Client: The target is DNA protection during starvation protein 2. Its sequence: MKVNIGLTDNQREGVCAILRKLLADEFVLYTKARNYHWNVVGPQFHDLHKLFEDQYEALDDIVDDVAERIRALGGVSPGTLEEFRQATRLREEPGKVPSAREMVRNLAEDHEAIVRQLRQDIAVVQDQHHDVGTADFLTGLMEQHEKHAWMLRATATEA

The starting design, a 65-residue minibinder: DRRRRRFAELLRDFSLETLRRFLAEAEEQLEDIDNEPFDPGTPRRRRSRAEDIEQIREEIRKKLQ

Folding the sequences together gives this model.
Amino acid sequence: MKVNIGLTDNQREGVCAILRKLLADEFVLYTKARNYHWNVVGPQFHDLHKLFEDQYEALDDIVDDVAERIRALGGVSPGTLEEFRQATRLREEPGKVPSAREMVRNLAEDHEAIVRQLRQDIAVVQDQHHDVGTADFLTGLMEQHEKHAWMLRATATEA
Amino acid sequence: DRRRRRFAELLRDFSLETLRRFLAEAEEQLEDIDNEPFDPGTPRRRRSRAEDIEQIREEIRKKLQ
């Protein structure tokens, strides 16, 4: 059945292009949070192990929500690691296990990078493509990433 | 709400030291929101952060009893 939700084909494809790049970033960040959950050591182990787990569980939900939004707009979701690796704007460090302090910094910087990209994407989705529903959806994600970044920064703060 | 319950569960797992760090940062952020120029999203962000603060304070109280 053809999608008929009050957006043109060009508007829906423009929004889907934005969502596909976001999905790649979300999946890579999910993977990084899992990696750090597995490998963190040090005096904050207990708290960081739990925090990283909370974050990748939240990111798992976000990944699903973004992919389902693409489908709701009539798009095909990317779904392979190669597609995510090629599209992501985040950086990975294969073969390196950062210190706990570096793990926290890396994840916080990634959440913040996604926040900055979301601010730009919200403007395009709303003002150029007229998809206020997706703009609101992205605003909710931005607020979740802001909270994740704050919680990471708080664990790094010296007393 | 499911996110509120998840947050409460996470807070129970944290040490008192980490909870105090969360609280200090959240209070600073709420003050920043109060000092920003108003925009339509400000009330929702302020309410959400105030709720975070109350949940953290409640968990700290439980750990200190």
């Amino acid at each position: 059945m053809k999608v008929n939700i009050g957006l043109t084909d060009n508007q829906r494809e423009g929004v889907c292009a934005i969502l596909r790049k976001l999905l790649a970033d979300e999946f890579v960040l999910y993977t990084k949070a899992r990696n750090y959950h597995w490998n963190v050591v040090g005096p904050q182990f207990h708290d960081l192990h739990k925090l990283f787990e909370d974050q990748y569980e939240a990111l798992d939900d976000i990944v699903d929500d973004v992919a389902e939004r693409i489908r709701a707009l009539g798009g095909v979701s990317p779904g392979t690691l190669e597609e995510f690796r090629q599209a992501t704007r985040l950086r990975e460090e294969p073969g390196k296990v950062p210190s706990a302090r570096e793990m926290v910094r890396n994840l916080a910087e990634d959440h913040e990078a996604i926040v900055r990209q979301l601010r730009q994407d919200i403007a395009v989705v709303q003002d150029q493509h007229h998809d206020v529903g997706t703009a609101d959806f992205l605003t909710g994600l931005m607020e979740q990433h802001e909270k994740h970044a704050w919680m990471l920064r708080a664990t790094a703060t010296e007393a | 709400d499911r996110r509120r319950r998840r947050f409460a569960e996470l807070l129970r797992d944290f040490s008192l030291e980490t909870l105090r760090r969360f609280l200090a940062e959240a209070e600073e952020q709420l003050e920043d929101i109060d000092n920003e120029p108003f925009d339509p999203g400000t009330p929702r962000r302020r309410r959400s952060r105030a709720e975070d603060i109350e949940q953290i304070r409640e968990e700290i109280r439980k750990k200190l009893q």

Where does it sit?

Consultant: On a largely helical surface, where the target's W150, M151 and A154 form a hydrophobic patch among charged residues. Every structure and outcome here is computed; none of these binders has been made or measured.

Client: The first trial is E25W + A26Y. How does it fare?

Consultant: It is predicted to impair binding. Originally both binder residues lie against target W150, and E25 forms a salt bridge with target R153. The variant cannot be placed reliably, so crowding by the large rings is only a guess. The starting design remains the incumbent, the best so far, on which each trial builds.

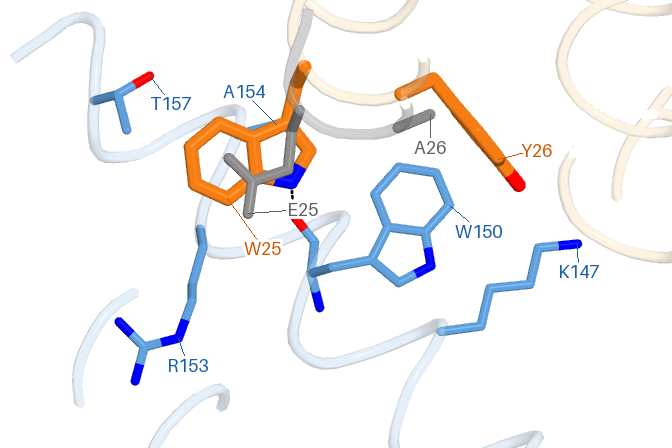
E25W + A26Y near target W150 and R153, with old side chains gray, new ones orange and target residues blue. The close-ups each come from a single predicted structure, whose polar contacts are dashed; only those that persist from model to model count as bonds in the text.

Client: And Q29N + D39E?

Consultant: That comes out far ahead in the prediction and becomes the incumbent. Binder position 29 still touches target W150. In the binder's loop, D39 had no steady partner, whereas E39 pairs with target R119, as does nearby binder E36. Glutamate's extra reach plausibly helps, though neither substitution is isolated.

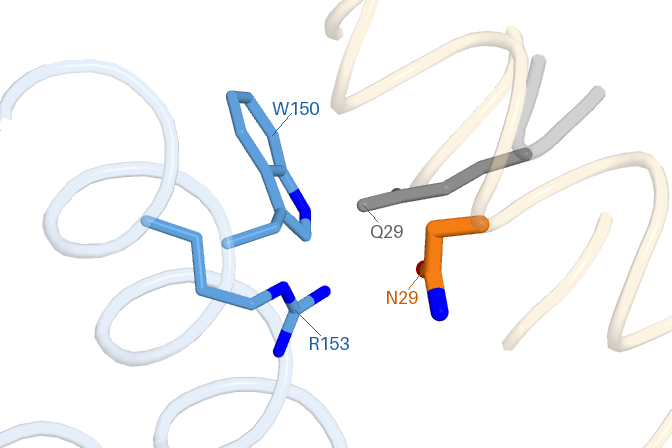
Q29N beside target W150 and R153.

Client: What about R6K + E31A + P40V + R44K?

Consultant: Predicted binding is improved, and all four carry forward. Binder position 6 switches its salt bridge from target D61 to E57, and V40 gains contact with target Q126. K44 keeps arginine's bonds to target D136 and also meets target T139. Position 31 stays off the interface. The credit cannot be divided.

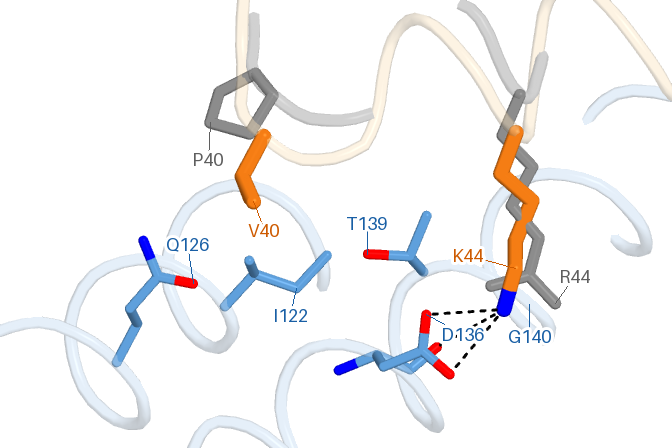
R44K and P40V with target Q126, D136 and T139.

Client: R3T + A26M?

Consultant: The pair is predicted to be very damaging. Threonine loses binder R3's salt bridge to target E143 and its contact with target Q144. Methionine only grazes target W150, where alanine rested, suggesting that extra bulk fits poorly there.

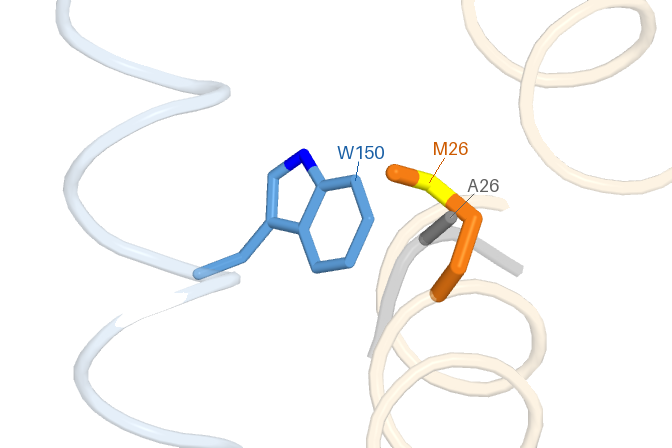
A26M next to target W150.

Client: What does E36N + R49P do?

Consultant: Predicted binding is greatly reduced. Binder N36 loses the pairing with target R119, P49 gives up arginine's contacts with target E143 and W150, and the binder shifts. Proline may also disturb the third helix, since it cannot donate a backbone hydrogen bond.

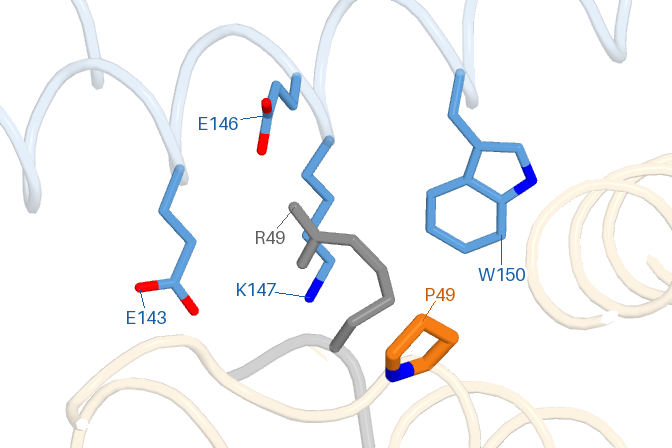
R49P facing target E143 and W150.

Client: And E17Y + D52A?

Consultant: It comes out far behind in the prediction. Binder position 17 goes from no steady contact to brushing target A159. Binder D52 lay against target K147 and W150, pairing with the lysine's charge; alanine, short and neutral, hardly reaches either.

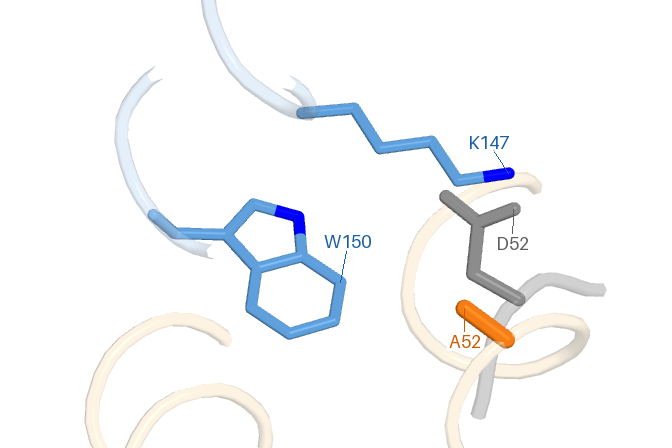
D52A with target K147 and W150.

Client: How about D13E + S48A?

Consultant: This is predicted to be beneficial, and becomes the incumbent. The contacts do not readily explain why. Binder position 13 loses its salt bridge to target K50, and position 48 still touches target E143 but without serine's hydrogen bond. Elsewhere, binder K44 gains a hydrogen bond to target T139.

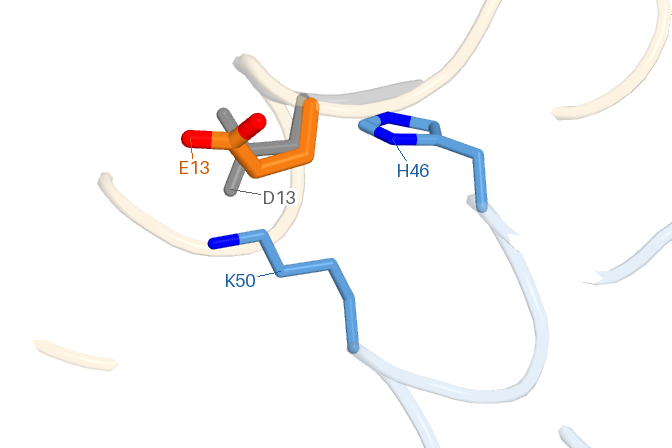
D13E near target H46 and K50.

Client: E25R + K44S?

Consultant: That is predicted to impair binding severely. Binder R25 still lies against target W150 and A154, but a positive side chain cannot replace glutamate's salt bridge to target R153. Serine loses binder K44's hold on target D136 and T139. Either loss could matter.

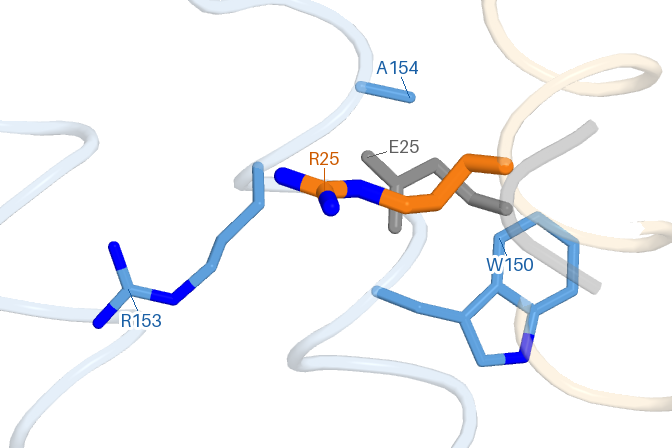
E25R beside target W150, R153 and A154.

Client: What happens with K6R + V40P?

Consultant: Predicted binding is essentially unchanged, so the incumbent keeps K6 and V40. Arginine reaches target D61 as well as E57, while proline only skims target Q126, and binder E39 loses its salt bridge. Gains and losses may cancel.

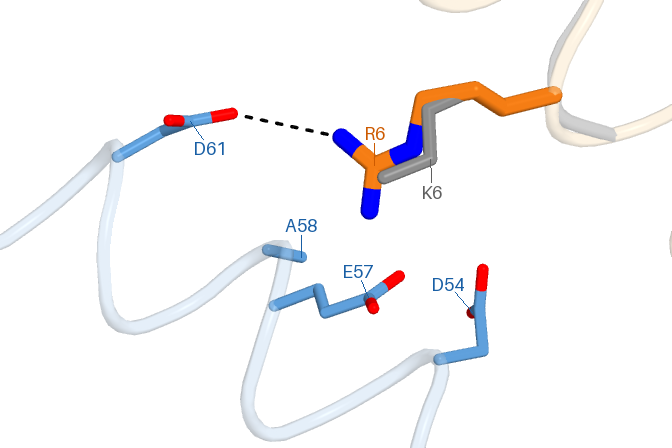
K6R with target E57 and D61.

Client: And K6Y + R45D?

Consultant: Together they are predicted to be strongly deleterious. Tyrosine trades the salt bridge to target E57 for a hydrogen bond to target D54. Binder R45 lay along target M142, E143 and E146, pairing with the last; aspartate puts a negative charge beside both glutamates, probably repelling them.

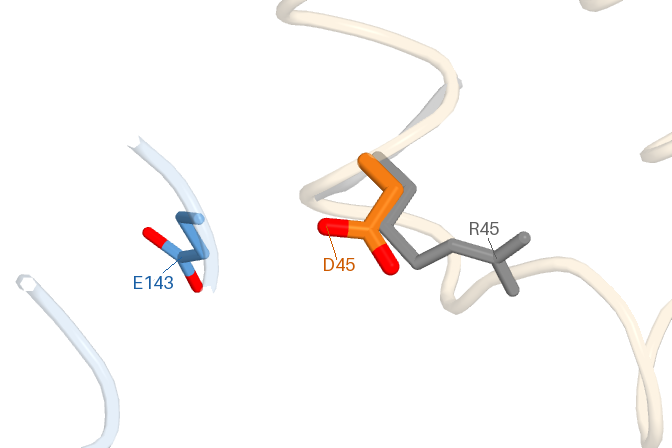
R45D near target E143, with the old binder laid onto the new pose.

Client: R3M + R49K?

Consultant: The prediction puts it far behind. Methionine keeps contact with target Q144, but both binder positions lose their salt bridges to target E143, and K49 scarcely reaches target W150. Lysine preserves the charge, so arginine's length and hydrogen bonding may matter at 49.

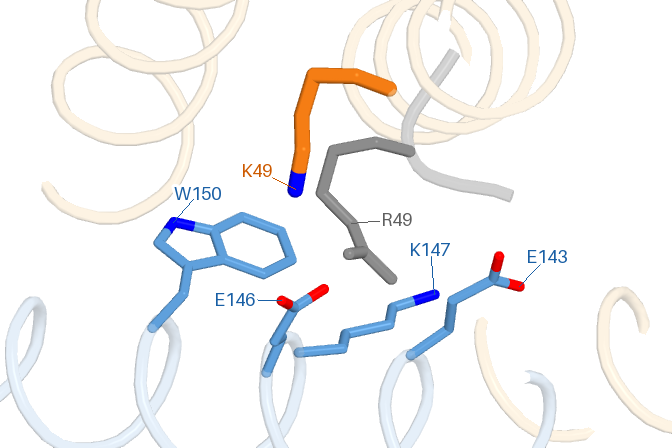
R49K among target E143, K147 and W150.

Client: What about A26P + A48L?

Consultant: Predicted binding is sharply reduced. Proline loses alanine's contact with target W150 and may distort the binder's second helix. Leucine, although larger, touches target E143 less than alanine did, perhaps because it cannot fit the same space.

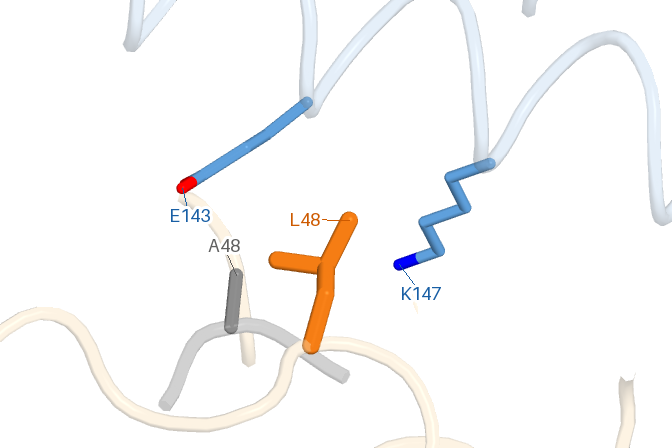
A48L beside target E143 and K147.

Client: How does R3L + K6R fare?

Consultant: It comes out behind in the prediction. Leucine loses binder R3's contacts with target E143 and Q144, while position 6 swaps target E57 for D61. K6R also appeared in a neutral trial, so suspicion falls on R3L, without proof.

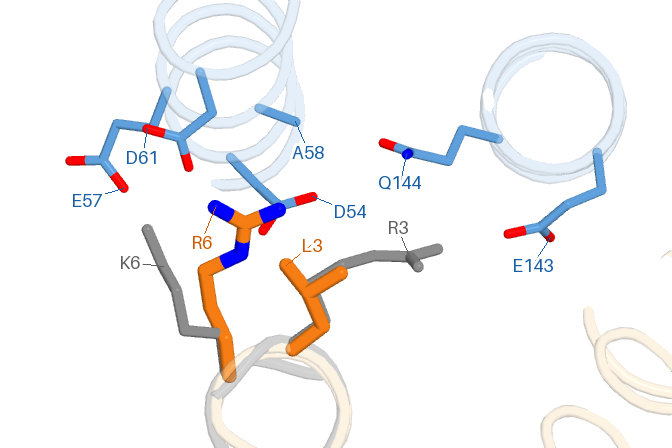
K6R and R3L with target E57, D61, E143 and Q144.

Client: And R3L + R21A?

Consultant: This is predicted to be highly damaging. Position 3 again loses its partners. Binder A21 still touches target A154 but lacks arginine's hydrogen bond to that backbone, and binder K44 loses hydrogen bonds too. The steeper drop than with R3L + K6R suggests that R21 contributes.

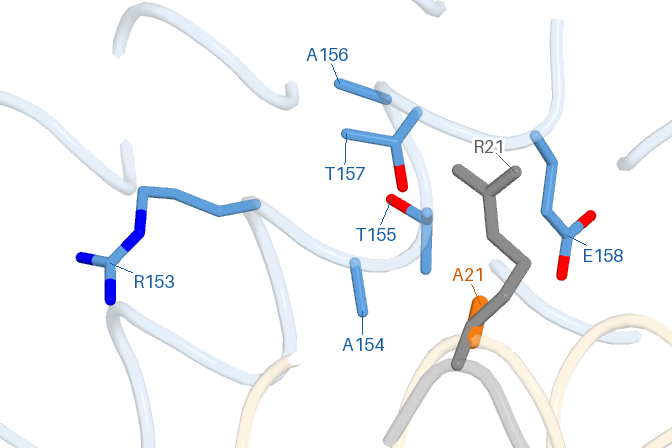
R21A near target A154 and T157.

Client: F7E + L10Y + E25F + G41L?

Consultant: The set is predicted to impair binding greatly. Binder E7 pairs with target K147 but gives up phenylalanine's contact with target M151. Y10 adds a hydrogen bond to target E57, and L41 settles against target T139. F25 spreads across more of the target but loses the salt bridge to its R153. Binder R3 and K44 also lose salt bridges, and the gains apparently cannot compensate.

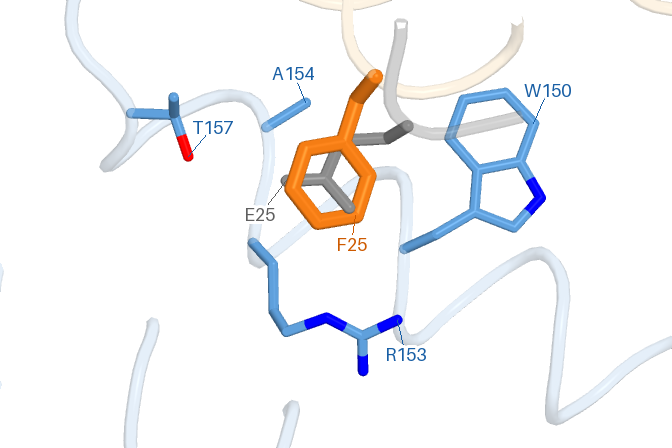
E25F against target W150, R153, A154 and T157.

Client: What about F7Q + E25V?

Consultant: Predicted binding is much reduced. Glutamine hydrogen-bonds to target K147 but no longer covers target M151. Valine keeps contact with target W150 and A154, without the salt bridge to target R153. Lost hydrophobic cover and lost charge pairing are both plausible causes.

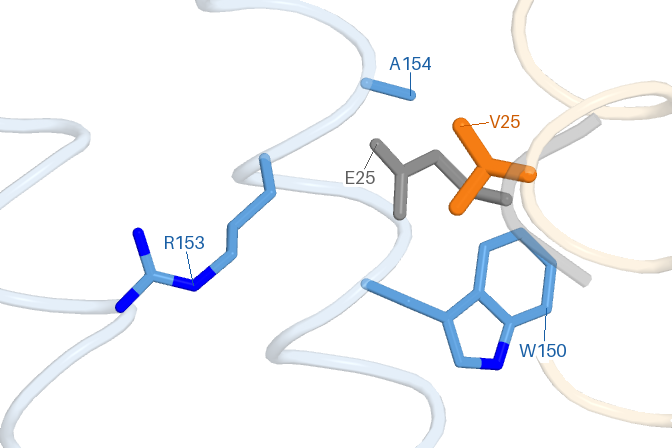
E25V with target W150, R153 and A154.

Client: Which design is best overall?

Consultant: The incumbent carrying R6K + D13E + Q29N + E31A + D39E + P40V + R44K + S48A, which is far ahead of the start in the prediction. Its sequence: DRRRRKFAELLREFSLETLRRFLAEAEENLADIDNEPFEVGTPKRRRARAEDIEQIREEIRKKLQ

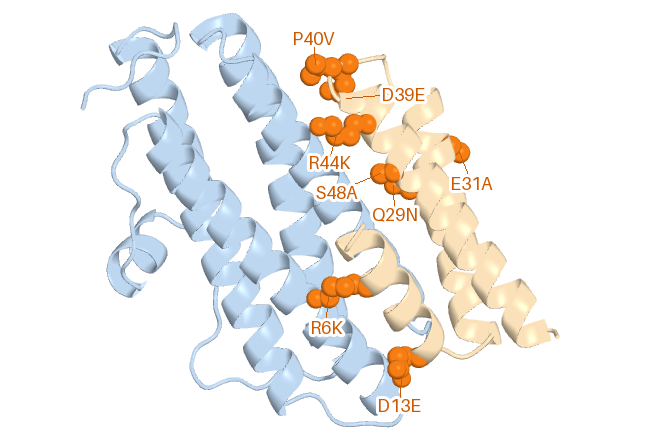
The final complex, with the target pale blue, the binder pale orange and side chains that differ from the start as orange spheres.

Client: So what does this target want from a binder?

Consultant: The predictions favor a close fit over the hydrophobic patch, surrounded by matched charges. Because substitutions came in groups, each position's role is an inference. Aromatic F7 and F22 on the binder cover target M151, while small A26, with N29 and I56, lies against target W150.

Positive binder side chains suit the target's acids: R3 and R49 for target E143, K44 for target D136, R45 for target E146, and lysine or arginine at 6 for target E57 or D61. Negative ones suit its bases: E25 for target R153, D52 for target K147, and E36 and E39 for target R119. Binder R21 adds a hydrogen bond to the target's backbone.

The predictions disfavor removing or reversing those charges, making binder position 7 polar, enlarging the alanines at 26 and 48, and putting proline at helical positions 26 or 49.